Antibody Fv design against a Trm112 family protein

The target is a Trm112 family protein from Gammaproteobacteria, possibly a single domain of it. The site combines loops with a short helical stretch near the C-terminus.

Target: MGLFDFLLSDDARKDAVAVEIDLEAGVLERCDVCRAVFDRGHDDRLPAADALAHELFDRNDPRVALFRGDRDELLRRLRSAREPIPYNCICEDAG

Starting Fv: VH: QVQLQQSGAELSKPGASVKMSCKASGYTFAGYKMHWIKQRPGQGLEWIGYILPGRGYTEYNQNFKDKATLTADKSSSTAYMELSSLTSEDSAVYYCARAGRGLAYWGQGTTLTVSS VL: DIQLTQSPSSLAVSAGDNVTMSCKSSQSLLHDDINRNFLAWYQQKPGQSPKLLIYWASTRHSGVPDRFTGSGSGTDFTLTISRVQVEDLAIYYCHQSLTTRTFGGGTKLEIK

Folding the sequences together gives this model.
Amino acid sequence: MGLFDFLLSDDARKDAVAVEIDLEAGVLERCDVCRAVFDRGHDDRLPAADALAHELFDRNDPRVALFRGDRDELLRRLRSAREPIPYNCICEDAG
Amino acid sequence: QVQLQQSGAELSKPGASVKMSCKASGYTFAGYKMHWIKQRPGQGLEWIGYILPGRGYTEYNQNFKDKATLTADKSSSTAYMELSSLTSEDSAVYYCARAGRGLAYWGQGTTLTVSS
Amino acid sequence: DIQLTQSPSSLAVSAGDNVTMSCKSSQSLLHDDINRNFLAWYQQKPGQSPKLLIYWASTRHSGVPDRFTGSGSGTDFTLTISRVQVEDLAIYYCHQSLTTRTFGGGTKLEIK
């Protein structure tokens, strides 16, 4: 994390948590060469992402503390944080 | 497993239009560019363009901008190519191929014959 | 547009020979950000769709025998086939995907 990480808005930090959950659950992918995050449309993995989010809240994981117990907000962000993420990485079709 | 099933052979007259299809299965259709490639009898491969079905984004070879129109139907996982104002130069086999690290998955080809 | 020039246009060899063919690009195909050449090689046997052999200039696609070797960087690329077999009868195409997409004209490999 760089010098300006503590200056991120709450929205940016909450979206980052959602993206990490989506990666862990397989909703999003990370390229094993360039490390970019991309979205192939694995909507069938959203239930696994929802389950992981609930588990993190149940055990008071620090990653979800920012949500102050608002599970519905995190579940919404598991979907909305995908919007700016590209469909493919540059390694596949320089695009 | 990834499969690309192309529509059957076409016989057309000069000046007409034809629309051929490429039905995809075994992967998330919206997330991968679908390329189209032309091969005239005894000739090399010529890239036509691609469509990214999830965004509707297209890119065309300049030589095909006024000839080919690429579309996609996400609900049926089918990519389409329409060729307009047909001439004998359009007689060819046309392939669809899914993007990735290289074009690893190709359809079987659709043969178009344009005859007077 | 980036042009790809393949040479020779055709060659005939005996089974067991080693074969080398060239693909030359009018512009560098190296993507600086990921340090990869966006050059691929395809094999097309008579009556068949093309098959991917090599991507990123030198990475073999899954299932491709190790007798197929891609090499080169920037503008000069080579496909080498060691111990050529009868089933290697095909036209070989190079393809760039750095900006737009371009196929080379092909090299036809014949077995004497």

Numbering is sequential along each chain. Binder residues are labelled heavy or light, and all others belong to the target. Every structure and binding outcome here comes from evaluating computer models, not from measurement. Each variant is compared with the parent sequence, the best design up to that point.

1. Heavy A99→V changes a CDR-H3 residue with no steady target contact. Binding is predicted to hold. The larger valine packs against E92 and contacts form elsewhere, but heavy T28 leaves G41, with no apparent net gain. The starting design remains the parent.

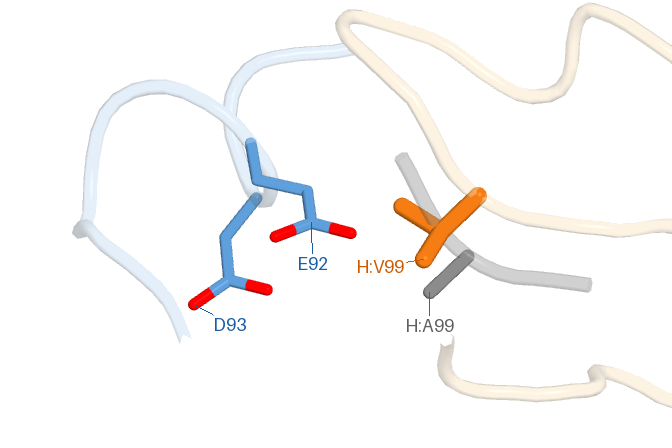
Heavy A99→V near E92 and D93, with the old side chain gray, the new one orange and target residues blue. In every panel, a dashed line is a polar contact in that particular model; the text goes by what most predictions agree on, which may be fewer bonds.

2. Heavy A99→K and G100→F alter CDR-H3, where the alanine has no steady contact and the glycine grazes E92 and D93. Against the parent, the pair likely ties on binding. Both new residues pack on E92, and the lysine hydrogen-bonds to the backbone of D93 and G95. It forms no salt bridge, so its charge may go largely unused. Neither mutation is kept.

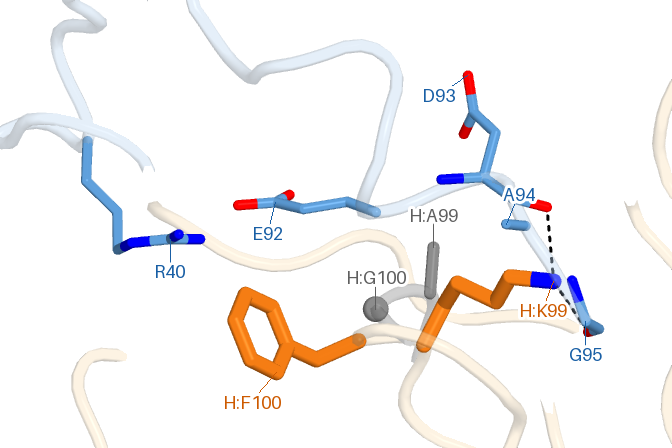
Heavy A99→K and G100→F with R40 and E92 through G95.

3. Light F38→W enlarges a CDR-L1 ring resting on A94, while light L98→I changes a CDR-L3 residue without steady contact. The takeaway is that predicted binding holds steady. Tryptophan extends to I90, C91 and D93, and isoleucine stays off the target. Wider coverage brings no evident benefit, and the parent stands.

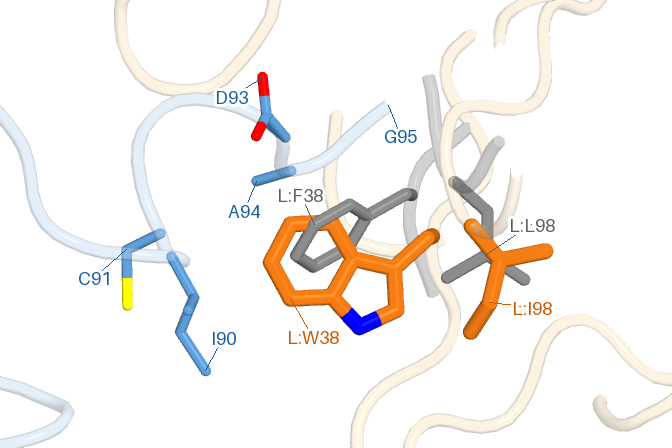
Light F38→W and L98→I with I90, C91, D93, A94 and G95.

4. Heavy A30→G changes a CDR-H1 residue that brushes Y87, and heavy Y57→L a CDR-H2 residue with no steady contact. With both, the modelled binder appears to bind more tightly. Leucine packs on Y87, glycine grazes R40, heavy T28 moves from G41 to H42, and light H31 meets I90. Nonpolar cover for the Y87 ring is a plausible cause, though neither mutation is tested alone. This becomes the parent.

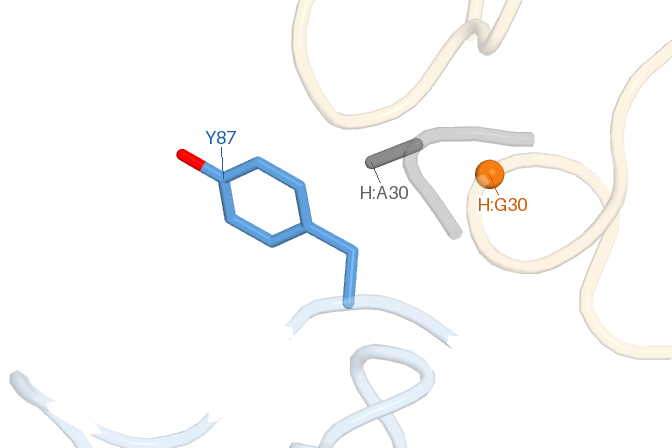
Heavy A30→G with Y87.

5. Heavy L57→T replaces the leucine on Y87, and heavy R101→H removes the CDR-H3 salt bridge to D32. Predicted binding worsens. Threonine loses Y87, while the shorter, mostly neutral histidine packs on C91 instead of pairing with D32. Either loss could explain the decline, and both mutations are dropped.

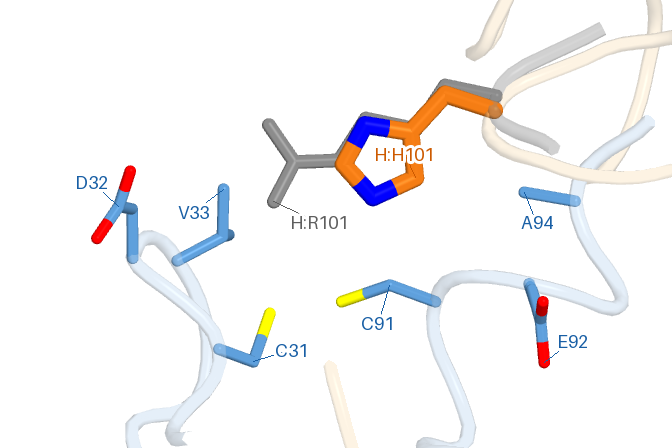
Heavy R101→H with D32, C91, E92 and their neighbours.

6. Heavy L52→A trims a CDR-H2 contact with Y87, and light L39→R changes a CDR-L1 residue that just reaches G95. This variant likely loses to the parent on binding and is discarded. Alanine still touches Y87 and heavy K33 joins it, but heavy L57 lets go, and the arginine finds no steady partner. Thinner nonpolar packing around Y87 may be responsible.

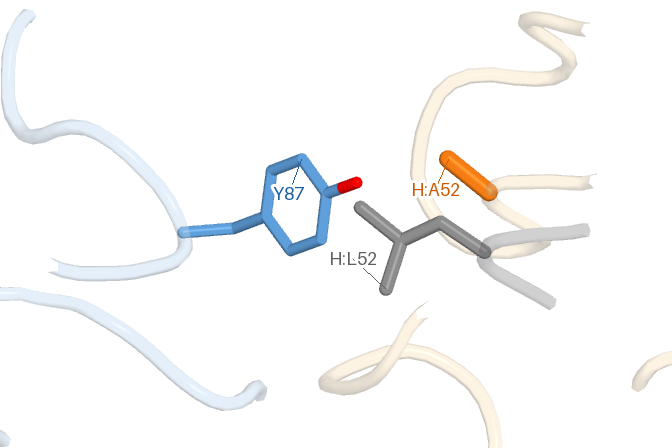
Heavy L52→A with Y87.

7. Heavy G100→E adds a side chain where glycine skims C91 through A94, and light H31→R replaces a CDR-L1 contact with I90. Binding is expected to hold steady. Glutamate packs on E92 despite their like charges, arginine retains I90, and heavy Y32 loses a hydrogen bond to R40. Both positions seem tolerant, unless their effects cancel. The parent is unchanged.

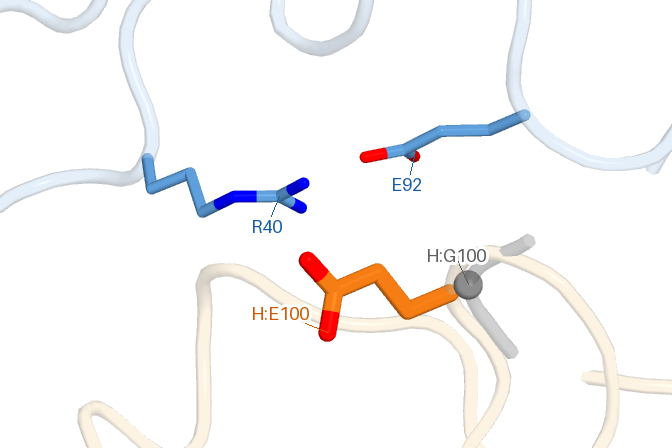
Heavy G100→E with R40 and E92.

8. Light F38→L shrinks the residue lying against D93 and A94. In the model, the binder appears to bind just as tightly. Leucine keeps only A94, some neighbouring packing is lost, and hydrogen bonds to the target backbone rearrange. An aromatic ring seems optional here, but phenylalanine stays.

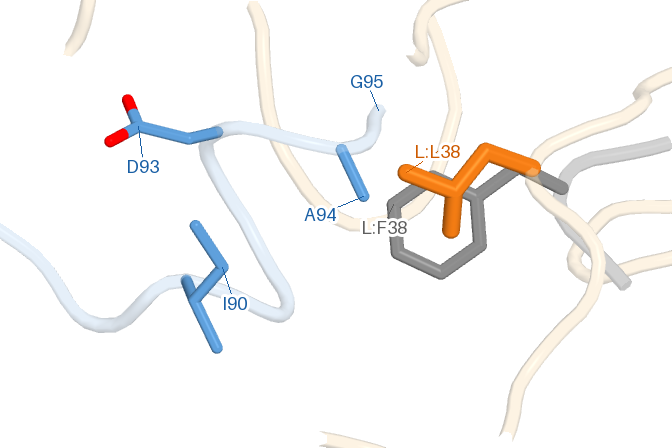
Light F38→L with I90, D93, A94 and G95.

9. Heavy R101→T removes the D32 salt bridge, and light L39→S replaces a marginal contact with G95. Computed binding worsens. Threonine only grazes E92, serine has no steady contact, and the pose shifts, costing light-chain contacts with D93, A94 and G95. Together with variant 5, this suggests the arginine anchors the complex, although both variants carry a second mutation. The parent is retained.

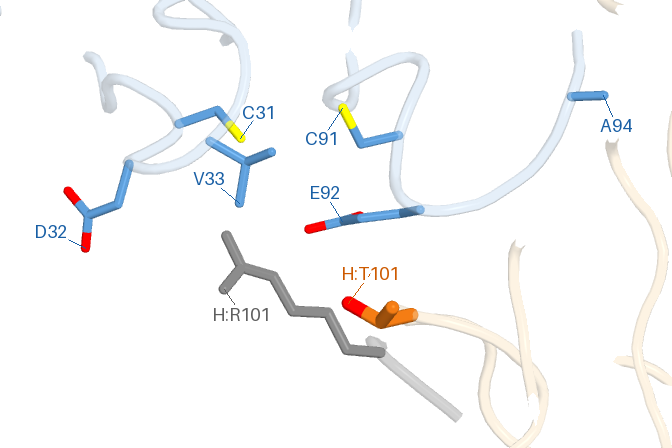
Heavy R101→T with D32, C91, E92 and their neighbours.

10. Heavy T28→N replaces a CDR-H1 residue that packs on and hydrogen-bonds to H42, while heavy A99→V enlarges one that scarcely reaches E92. The pair likely beats the parent on binding and is carried forward. Valine packs on E92, asparagine only brushes R40 and H42, light R101 bonds to the G95 backbone, and heavy Y32 loses its hydrogen bond to R40. Valine alone made no clear difference in variant 1, on an earlier parent, so the gain could come from asparagine, the combination or the new background.

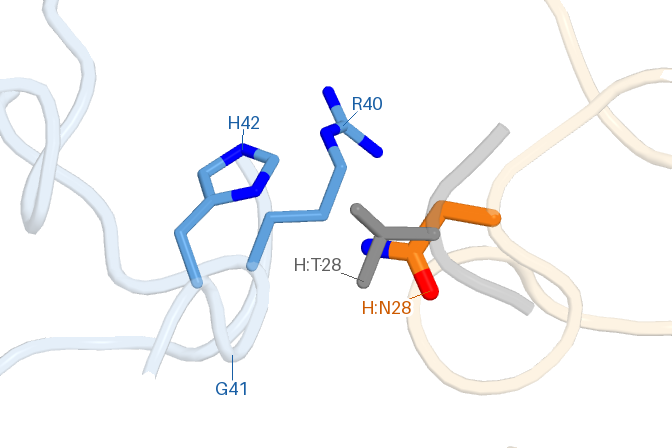
Heavy T28→N with R40, G41 and H42.

11. Heavy K33→S removes a CDR-H1 salt bridge to D93, and heavy G102→T changes a CDR-H3 glycine lying lightly against E92, A94 and G95. The prediction is that binding deteriorates. Serine makes no steady contact, threonine grazes E92, and two light-chain hydrogen bonds to G95 disappear. Heavy R98 gains a salt bridge to E92, apparently too little to offset the lost charge pair or possible crowding by threonine. Neither mutation is kept.

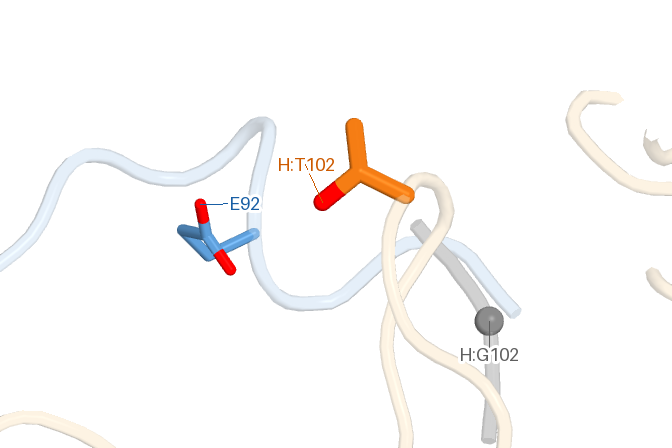
Heavy G102→T with E92, the old binder laid onto the new pose.

12. Light I34→L alters a CDR-L1 residue packed on C34, I90 and C91, and light S97→D replaces a CDR-L3 serine bonded to the backbone of D93 and G95. The modelled binder appears to bind less tightly. Leucine loses C34, aspartate loses both hydrogen bonds, and light Y42 loses its bond to G95. A carboxylate probably substitutes poorly for a hydroxyl donor beside this acidic segment, though the leucine may share the blame. The parent stands.

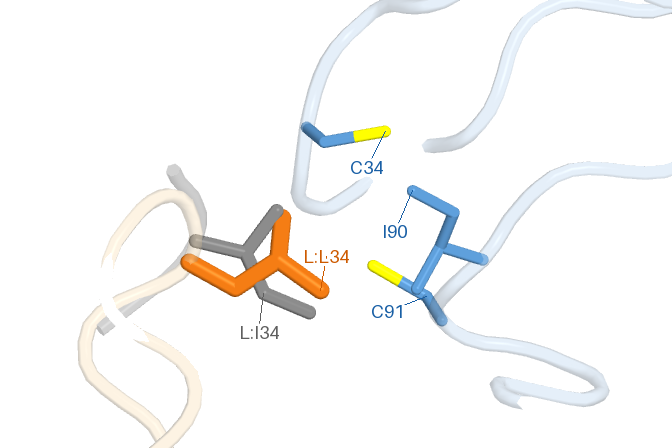
Light I34→L with C34, I90 and C91.

13. Light H61→S changes a CDR-L2 residue with no steady target contact. Predicted binding improves, and this becomes the parent. Serine makes no steady contact either. Elsewhere, heavy V99 moves from E92 to G95, light Y42 packs on G95, light F38 reaches I90, and light S97 loses its bond to G95. The effect seems indirect, and the contacts do not establish its cause.

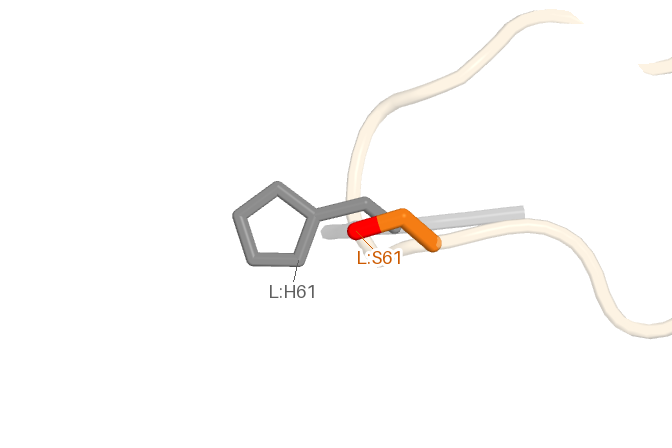
Light H61→S, with no target residue close enough to be drawn.

14. Light H31→I and R36→F alter CDR-L1, where histidine packs on I90 and arginine just touches V33. Against the parent, the pair likely loses on binding by a wide margin and is discarded. Isoleucine keeps I90 and phenylalanine packs on V33, so the contacts do not explain the drop. Removing a positive charge near an acidic target, or disturbing the loop's shape, might contribute.

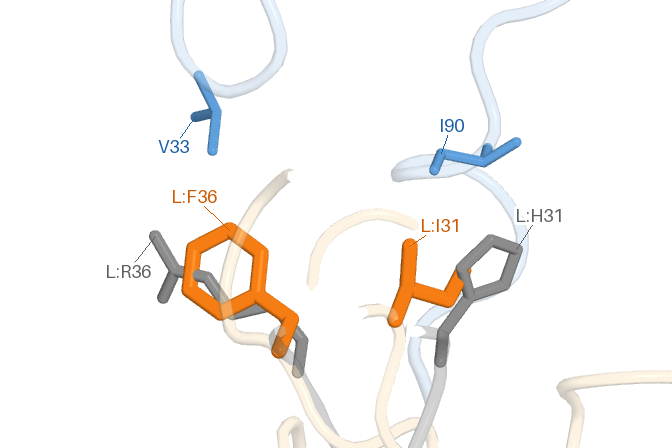
Light H31→I and R36→F with V33 and I90.

15. Heavy G31→W changes a CDR-H1 glycine whose backbone hydrogen-bonds to R40, and light F38→W enlarges the ring on I90, D93 and A94. Binding is expected to deteriorate. Heavy W31 packs on R40 and H42 but loses the hydrogen bond, while light W38 adds C91. The light mutation seemed tolerated in variant 3, which makes the heavy one the likelier cause, though the parents differ. Neither is kept.

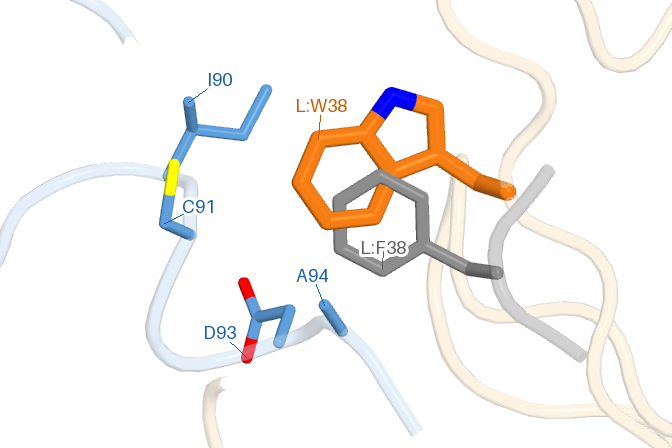
Light F38→W with I90, C91, D93 and A94.

The best design is variant 13, carrying heavy T28→N, A30→G, Y57→L and A99→V, plus light H61→S. It is predicted to bind far better than the starting design, with a confidently modelled interface.

Final Fv: VH: QVQLQQSGAELSKPGASVKMSCKASGYNFGGYKMHWIKQRPGQGLEWIGYILPGRGLTEYNQNFKDKATLTADKSSSTAYMELSSLTSEDSAVYYCARVGRGLAYWGQGTTLTVSS VL: DIQLTQSPSSLAVSAGDNVTMSCKSSQSLLHDDINRNFLAWYQQKPGQSPKLLIYWASTRSSGVPDRFTGSGSGTDFTLTISRVQVEDLAIYYCHQSLTTRTFGGGTKLEIK

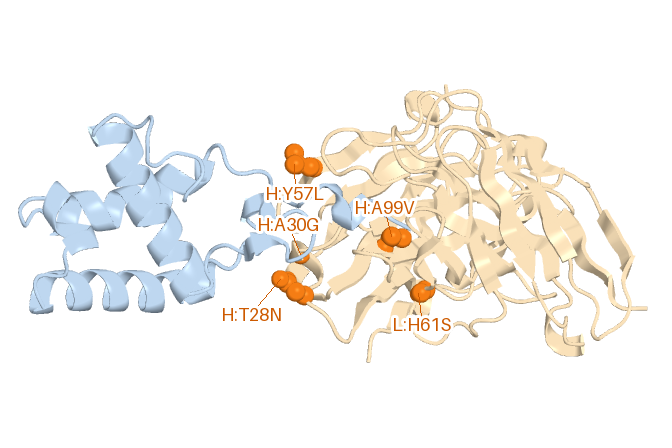
The final complex, with the target pale blue, the binder pale orange and side chains that differ from the start as orange spheres.

The predictions favor positive side chains facing the target's aspartates: heavy R101 at D32, heavy K33 at D93 and, untested by mutation, heavy R55 at D39. They favor leucines at heavy 52 and 57 around Y87, and glycines at heavy 31 and 102, whose backbones bond to R40 and A94. The light chain holds the C-terminal segment, with H31, I34 and F38 on I90, W56 on V33, C91 and A94, and Y42, S97 and R101 hydrogen-bonding to the backbone. Light 38 accepts a smaller nonpolar residue, and serine is favored over histidine at light 61.

The models argue against removing the salt bridges, shrinking the leucines around Y87, placing an acid at light 97, or making light 31 and 36 hydrophobic together. Most of these cautions rest on paired mutations, so individual contributions remain uncertain. Extra bulk is no dependable route either, since large aromatics repeatedly add contacts without improving predicted binding.